Side-chain swaps in a minibinder against a GST N-terminal domain-containing protein

The target is a GST N-terminal domain-containing protein from Alphaproteobacteria.

Target sequence: MVGKPVLYGATGCGSAVVEAAFILAGMDYDYVDANPWVPSDGLTALQSINPLVQVPTLVLPDGAVMTESVAILLWILDRCPGRLGPGPDEPLRPAFLRWLVYLPAAIYPMYTVRDFVDQWVTGEAAMAELKQSTVNRILLCWKTMEAALRPTPETWMLGTADLTALDLYVGMMTRWTPGRDAIRAVAPGIIAVAERVDRDPRVMALWRRHFPDGYVDS

Starting binder sequence: SELMRRARELLPLMSPSQRKGFSEALEAAVKYGLSEAKFRKLLYHYLNRYFSREDFERMGVAALFQ

Computed backbone of the complex, before any changes:
Amino acid sequence: MVGKPVLYGATGCGSAVVEAAFILAGMDYDYVDANPWVPSDGLTALQSINPLVQVPTLVLPDGAVMTESVAILLWILDRCPGRLGPGPDEPLRPAFLRWLVYLPAAIYPMYTVRDFVDQWVTGEAAMAELKQSTVNRILLCWKTMEAALRPTPETWMLGTADLTALDLYVGMMTRWTPGRDAIRAVAPGIIAVAERVDRDPRVMALWRRHFPDGYVDS
Amino acid sequence: SELMRRARELLPLMSPSQRKGFSEALEAAVKYGLSEAKFRKLLYHYLNRYFSREDFERMGVAALFQ
């Protein structure tokens, strides 16, 4: 008996890229709205299965709980070989893994610290300094990725013929503060890719639900 | 509450999608009986998560939390 995976997610959060991957892979899933900022039955249910109370959280068909957005994306890719990324033996696989993990490992934590500076330091001056430092780090990370990959309006992030999960993640994450205009100043090729993702008819409705006003502060 | 009243005064300043989401968050705060302290925290994090710095300036959000 094969059941559908259950995705715990929230509007404009890291679960959006998991939904995009499910859609593009042609995979069914059930969705539970578990917005970390708003009380709900879905959030209560999430608290019972993930002690960190973070989205995305995926309950697999066998009942196992899987966290970490890139781990979930790789699980999806294993179920749709030849789509959304290079396979294990293809020459681009190491670069795909490196840059896909780079987003949640190098950039995402700075978004989280910026949003919750009051959890890290006390005092207005220290909080303002930390907020600015994390924004500077976010922009440095995007600039570094831009310089390494040098994407153009005619390419995807890795130069592949079709978009991959890396492109979807870029499309989602560049919507978070400091936003696409600030990122474009240091990574114009990355933003061109993100805008190309926006125009893919397979994700347009999903992106409109997650980013109705163009972006969400993280 | 006074904080709830002031929060509702922001609604006309929002886009239609922002207003829908924010209204639902306010209704959830009532439904789940959040204390004043928890409600203040919800407002702070929700507005920071879903509204830009430009929106904050336009709507005068800082004054809400004084």
């Amino acid at each position: 008996m094969v059941g559908k995976p259950v995705l715990y997610g929230a509007t404009g959060c890291g679960s959006a890229v998991v939904e995009a991957a499910f859609i593009l892979a042609g995979m069914d899933y059930d969705y539970v709205d578990a917005n970390p900022w708003v009380p709900s039955d879905g959030l209560t249910a999430l608290q019972s299965i993930n002690p960190l109370v973070q989205v995305p959280t995926l309950v697999l068909p066998d009942g196992a709980v899987m966290t970490e957005s890139v781990a979930i994306l790789l699980w999806i890719l294993d179920r749709c070989p030849g789509r959304l990324g290079p396979g294990p033996d293809e020459p681009l696989r190491p670069a795909f893994l490196r840059w896909l993990v780079y987003l949640p490992a190098a950039i995402y934590p700075m978004y989280t610290v910026r949003d919750f500076v009051d959890q890290w330091v006390t005092g207005e001056a220290a909080m303002a300094e930390l907020k600015q430092s994390t924004v500077n780090r976010i922009l440095l990370c995007w600039k570094t990725m831009e310089a390494a990959l040098r994407p153009t309006p005619e390419t995807w992030m890795l130069g592949t013929a079709d978009l991959t999960a890396l492109d979807l993640y870029v499309g989602m994450m560049t919507r978070w503060t400091p936003g696409r205009d600030a990122i474009r100043a240091v990574a114009p090729g990355i933003i061109a890719v993100a805008e190309r993702v926006d125009r893919d008819p397979r994700v347009m409705a999903l992106w409109r639900r997650h980013f109705p006003d163009g972006y969400v502060d993280s | 509450s006074e904080l709830m009243r002031r929060a509702r005064e922001l609604l006309p300043l929002m886009s239609p999608s922002q207003r829908k989401g924010f209204s639902e968050a306010l209704e959830a705060a009532v439904k789940y009986g959040l204390s004043e302290a928890k409600f203040r925290k919800l407002l702070y994090h929700y507005l920071n998560r879903y509204f830009s710095r430009e929106d904050f300036e336009r709507m005068g959000v800082a004054a809400l939390f004084q």

All structures and effects on binding described here are computed, not measured.

Round 1 puts threonine in place of the binder's Ser15 and phenylalanine in place of its Arg49. The serine, in a loop, hydrogen-bonds to target Asp213; the arginine, on helix 3, bonds to the backbone of target Gly12 and lies against Trp37. The pair is predicted to strengthen binding greatly and enters the working design. Threonine keeps the bond and adds packing, while phenylalanine meets target Gly12, Cys13 and Trp37. This uncharged patch plausibly suits an aromatic ring, though either swap could contribute.

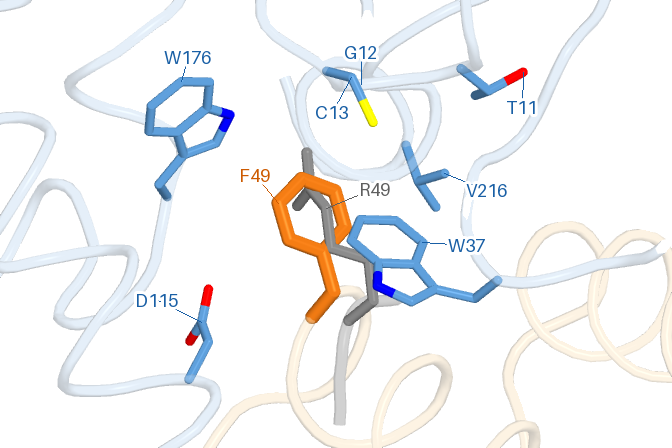
Phenylalanine (orange) in place of binder Arg49 (gray), with target residues including Gly12, Cys13 and Trp37 (blue). The close-ups each come from a single predicted structure, whose polar contacts are dashed; the text goes by what most predictions agree on, which may be fewer bonds.

In round 2, the binder takes valine in place of Tyr32 and methionine in place of Gln66. The tyrosine, on helix 2, rests on target Pro39 and Ser40 and hydrogen-bonds to Asp41; the terminal glutamine has no steady partner. Binding is predicted to weaken sharply. No reliable complex emerges, perhaps because valine lacks tyrosine's reach and hydroxyl.

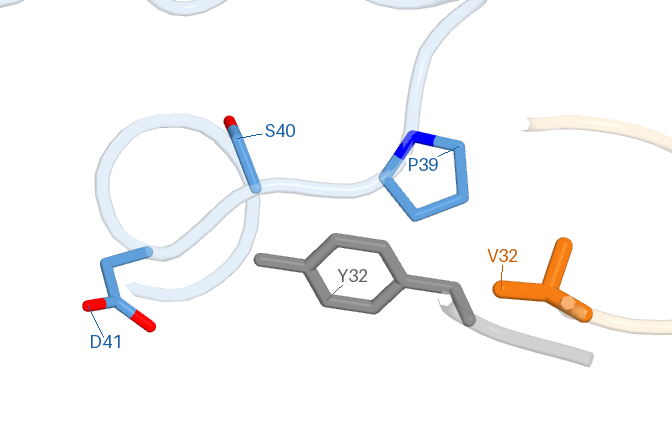
Valine in place of binder Tyr32, with target Pro39, Ser40 and Asp41.

Round 3 tries threonine in place of that same Tyr32, with asparagine in place of binder His45, which meets target Trp37 and Phe116 from helix 3. The combination is predicted to be very harmful. The binder's placement becomes uncertain, and the loss of either ring could be responsible.

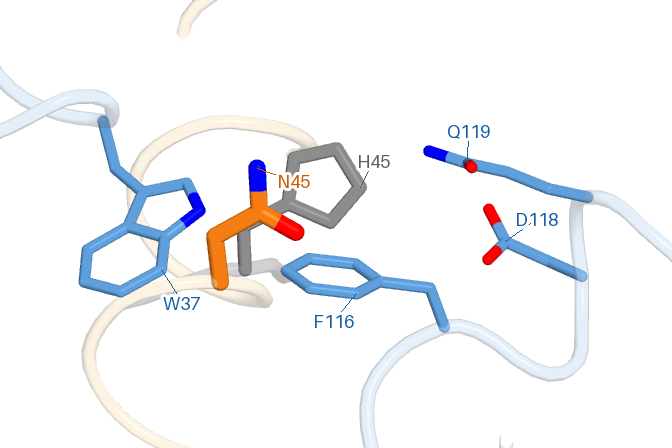
Asparagine in place of binder His45, overlaid on the earlier pose with target Trp37 and Phe116.

Round 4 gives the binder tyrosine in place of Ala25, which touches target Val38 from helix 2, and arginine in place of Phe49, which covers target Gly12, Cys13 and Trp37. Much weaker binding is predicted, with no dependable structure. Tyrosine may crowd a close contact, and arginine may forfeit the ring's packing.

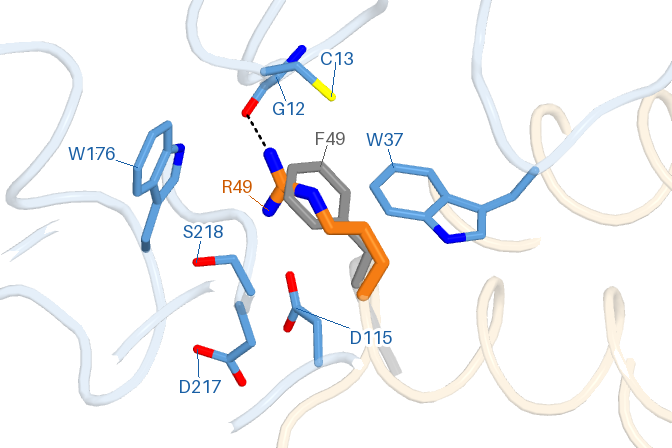
Arginine in place of binder Phe49, with target Gly12, Cys13 and Trp37.

The swap in round 5 is aspartate in place of binder Tyr50, a helix 3 residue that leans on target Trp37 and hydrogen-bonds to Asn35 and the Thr11 backbone. This alone is predicted to weaken binding severely. The new contacts are unresolved, but a short carboxylate probably cannot reproduce the ring's packing or reach its polar partners.

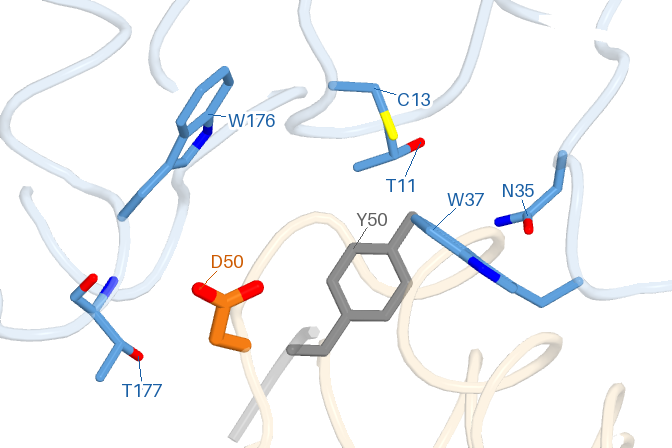
Aspartate in place of binder Tyr50, overlaid on the earlier pose with target Thr11, Asn35 and Trp37.

Round 6 alters binder helix 3 with tyrosine in place of Leu42, which grazes target Trp37, Val38 and Pro39, and leucine in place of Phe49, beside target Cys13. The pair is predicted to be highly harmful, and no clear arrangement results. Position 42 may lack room for a ring, or position 49 may need one.

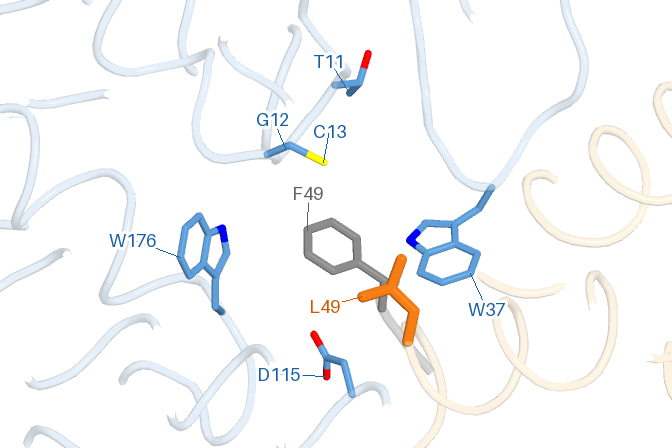
Leucine in place of binder Phe49, with target Gly12, Cys13 and Trp37.

In round 7, binder helix 2 receives phenylalanine in place of Ala28 and arginine in place of Tyr32. Both original residues contact target Pro39. Predicted binding falls steeply. The geometry is uncertain, but added bulk near the proline and loss of the tyrosine ring are both plausible causes.

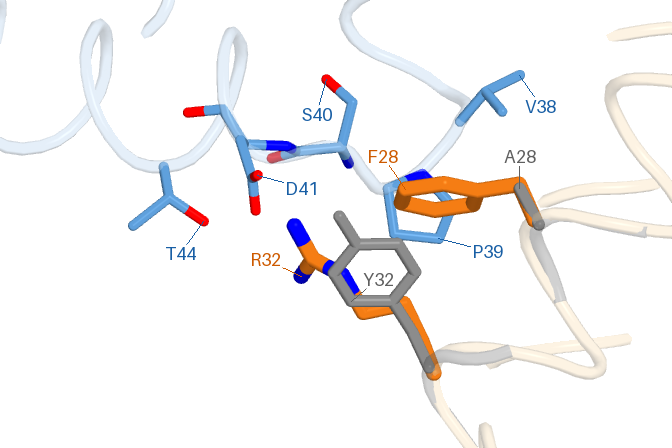
Arginine and phenylalanine in place of binder Tyr32 and Ala28, overlaid on the earlier pose with target Pro39 and Asp41.

Round 8 brings arginine in place of His45 and lysine in place of Phe49, binder residues that both touch target Trp37. The swaps are predicted to weaken binding greatly. The binder has no well-defined position, possibly because flexible, charged chains substitute poorly for rings around the tryptophan.

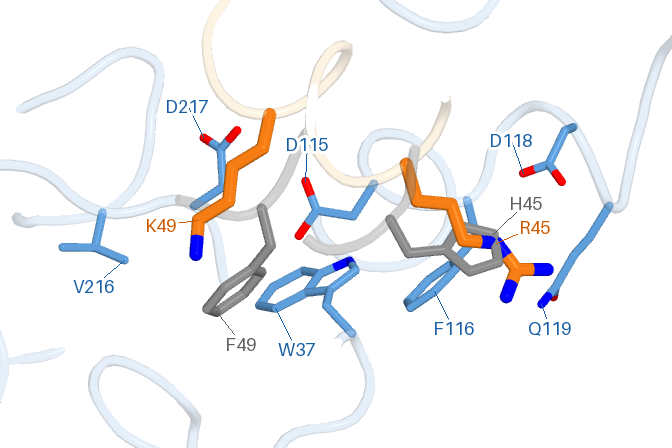
Lysine and arginine in place of binder Phe49 and His45, with target Trp37, Asp115 and Phe116.

Round 9 tests isoleucine in place of binder Ala28, whose methyl group meets target Pro39. The swap is predicted to be very harmful. No trustworthy contacts can be read, but a branched side chain may be too bulky where helix 2 approaches the target loop.

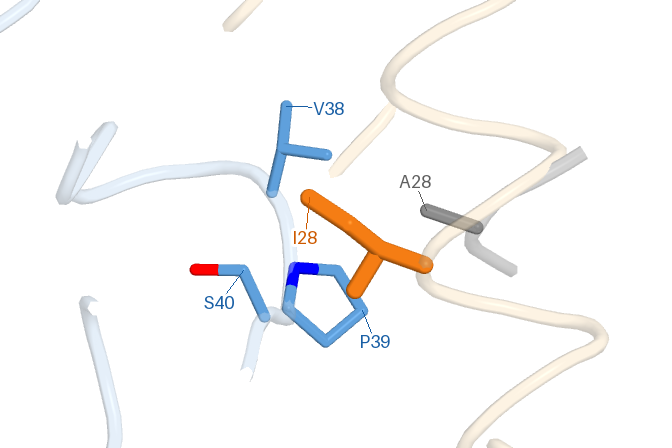
Isoleucine in place of binder Ala28, overlaid on the earlier pose with target Val38, Pro39 and Ser40.

For round 10, the binder carries histidine in place of Tyr32, the partner of target Asp41, and tyrosine in place of Phe49, next to target Cys13 and Trp37. A large loss of binding is predicted, leaving the complex ill defined. Both replacements are aromatic, so a ring alone appears insufficient at one or both positions.

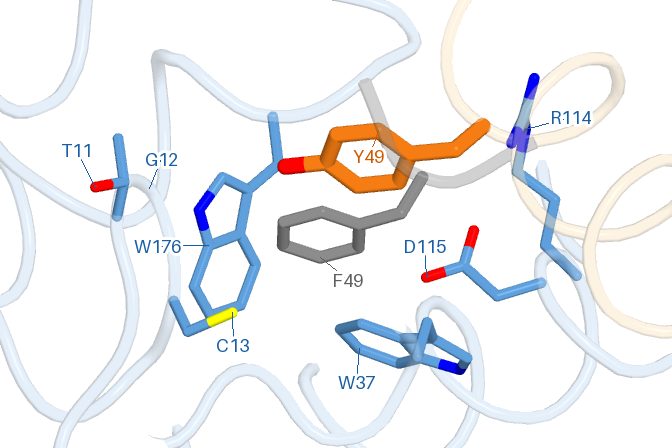
Tyrosine in place of binder Phe49, with target Cys13, Trp37 and Asp115.

Round 11 puts arginine in place of binder Ala29, on helix 2, and threonine in place of binder Ser52, in a loop. The originals only brush target Pro39 and Thr177, respectively. Together the swaps are predicted to weaken binding sharply. No convincing complex forms, and such faint contacts do not explain the loss.

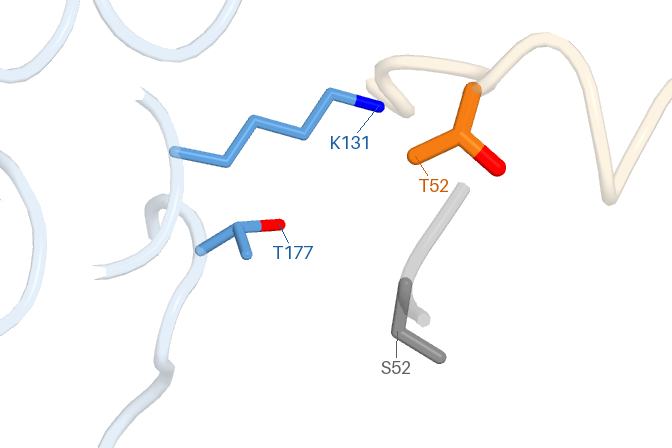
Threonine in place of binder Ser52, overlaid on the earlier pose with target Lys131 and Thr177.

Round 12 uses valine in place of Leu34, a binder loop residue lying against target Pro39. The swap is predicted to be helpful and joins the working design. Valine only skims the proline and binder Ala28 loses its packing there, but binder Leu42 now presses on it, and binder Tyr46 gains target Trp37. The shorter side chain may let helix 3 settle closer.

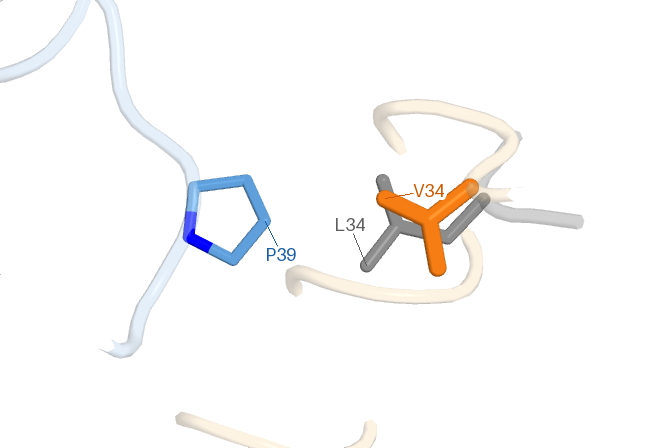
Valine in place of binder Leu34, with target Pro39.

In round 13, the binder has glutamine in place of Ala25, which touches target Val38, and leucine in place of Asn48, which hydrogen-bonds to target Lys131 from helix 3. This is predicted to be strongly harmful, and the binding mode is unclear. Leucine's side chain cannot make that bond, and glutamine, like tyrosine earlier, may overfill position 25.

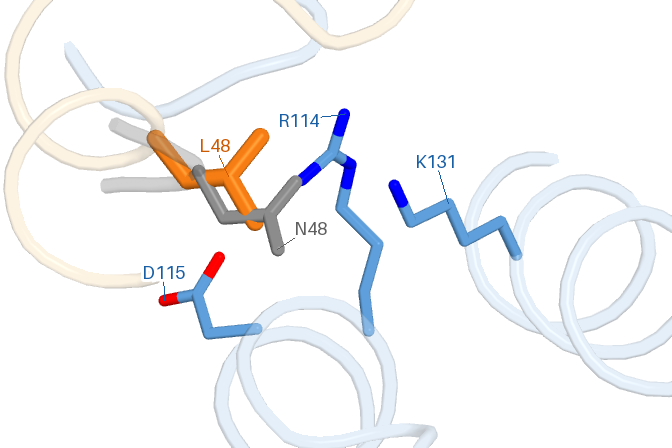
Leucine in place of binder Asn48, overlaid on the earlier pose with target Arg114, Asp115 and Lys131.

Round 14 introduces aspartate in place of binder Arg53, a helix 4 residue without a lasting target contact. It is predicted to strengthen binding, and the working design keeps it. The aspartate forms a salt bridge with target Arg114, so attraction probably replaces repulsion between like charges. Binder Asn48 also gains packing and a hydrogen bond with target Asp115, while binder Tyr44 leaves target Met127.

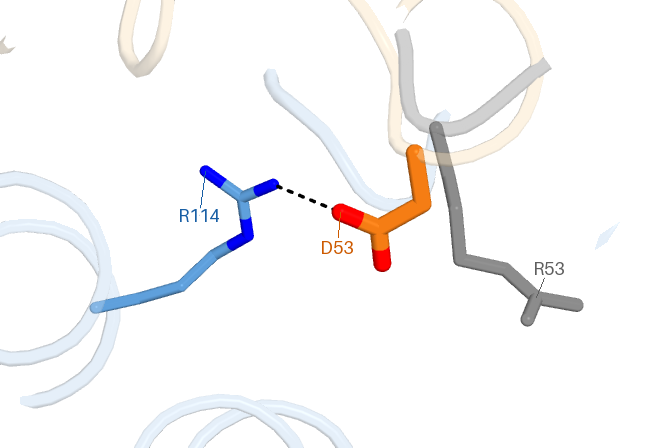
Aspartate in place of binder Arg53, with target Arg114.

Round 15 puts arginine in place of both His45 and Phe49 of the binder. Besides their earlier contacts, the histidine now hydrogen-bonds to target Asp118, and the phenylalanine reaches target Asp115 and Trp176. Binding is predicted to be far weaker, without a reliable structure. The nearby aspartates apparently do not compensate for the lost ring packing.

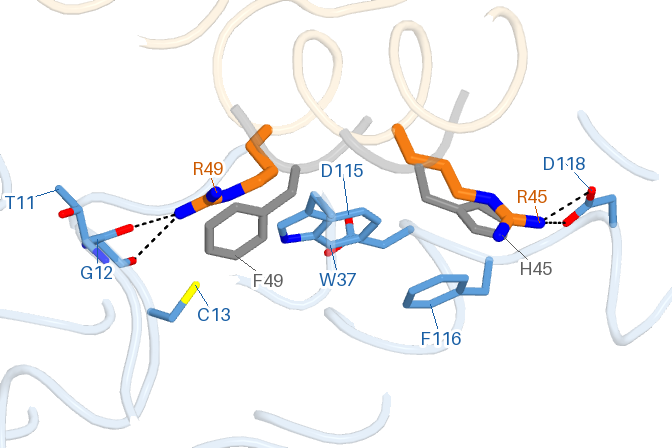
Arginines in place of binder Phe49 and His45, with target Trp37, Asp115 and Asp118.

Round 16 examines only arginine in place of binder Phe49, whose neighbors include target Trp37 and Trp176. The swap is predicted to weaken binding greatly. Although its contacts cannot be assigned, this variant isolates position 49 and suggests that nonpolar ring packing there contributes to the gain in round 1.

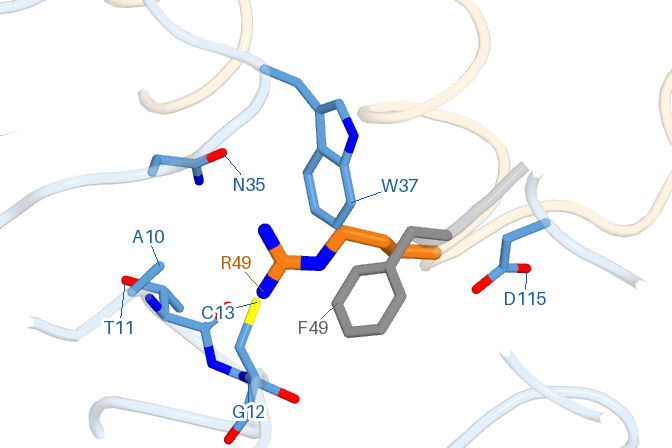
Arginine in place of binder Phe49, overlaid on the earlier pose with target Gly12, Cys13 and Trp37.

Round 17 pairs tyrosine in place of His45 with histidine in place of Phe49, again changing binder rings that touch target Trp37. The pair is predicted to be very harmful, and the binder cannot be placed with confidence. Tyrosine may be too large for position 45, or histidine too polar for position 49.

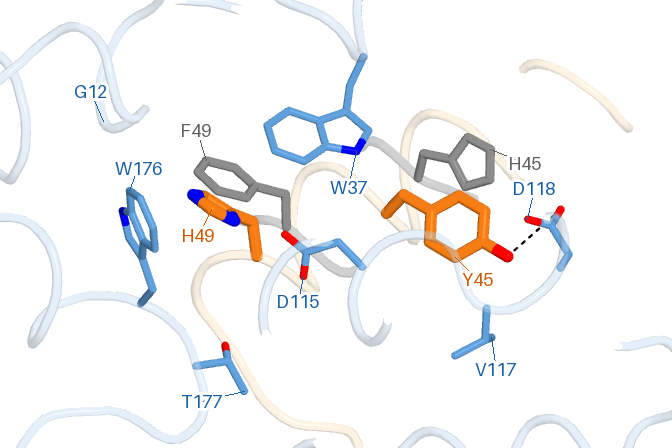
Histidine and tyrosine in place of binder Phe49 and His45, with target Trp37, Asp118 and Trp176.

Round 18 tries tryptophan in place of binder Leu42, which sits against target Trp37 and Pro39. Much weaker binding is predicted. The new residue contacts target Trp37 and hydrogen-bonds to its backbone but leaves Pro39. Binder Tyr44 regains target Met127, while binder Phe49 loses target Trp176. The large ring may shift helix 3 at a cost the new bond cannot repay, consistent with the tyrosine variant in round 6.

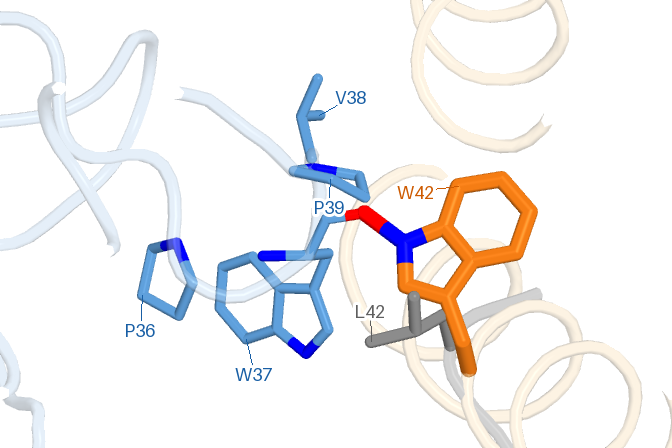
Tryptophan in place of binder Leu42, with target Trp37, Val38 and Pro39.

The best design by predicted binding comes from round 14. It carries Thr15, Val34, Phe49 and Asp53, has a confidently modelled interface, and is expected to bind far better than the start.

Final binder sequence: SELMRRARELLPLMTPSQRKGFSEALEAAVKYGVSEAKFRKLLYHYLNFYFSDEDFERMGVAALFQ

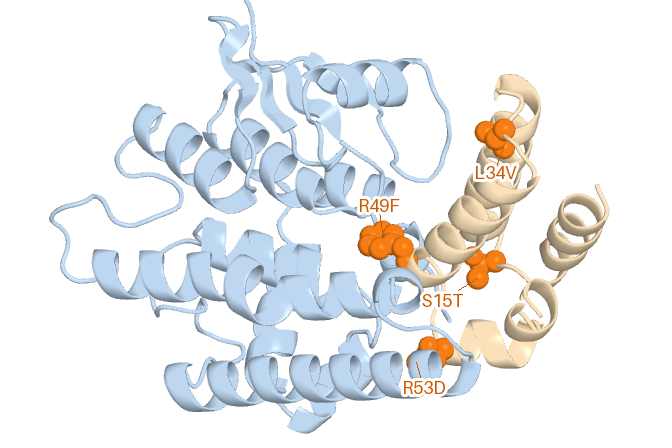
The final complex, with the target pale blue, the binder pale orange and side chains that differ from the start as orange spheres.

The predictions favor a binder that surrounds the target's Trp37 with Leu42, His45, Tyr46, Phe49 and Tyr50 from its own helix 3. Single swaps give the clearest support to phenylalanine at 49, a hydrogen-bonding tyrosine at 50 and a moderately sized aliphatic residue at 42. Along the target's stretch from Val38 to Asp41, the favored binder has alanines at 25 and 28, valine at 34 and tyrosine at 32, although positions 25 and 32, like 45, change only in paired swaps.

Polar contacts complete the modelled interface: binder Asp53 pairs with target Arg114, binder Asn48 with target Asp115 and Lys131, binder Lys41 and His45 with target Asp118, and binder Thr15 and Ser17 with target Asp213. The predictions disfavor extra bulk at binder positions 28 and 42, charged replacements for the rings at 49 and 50, and a positive charge at 53.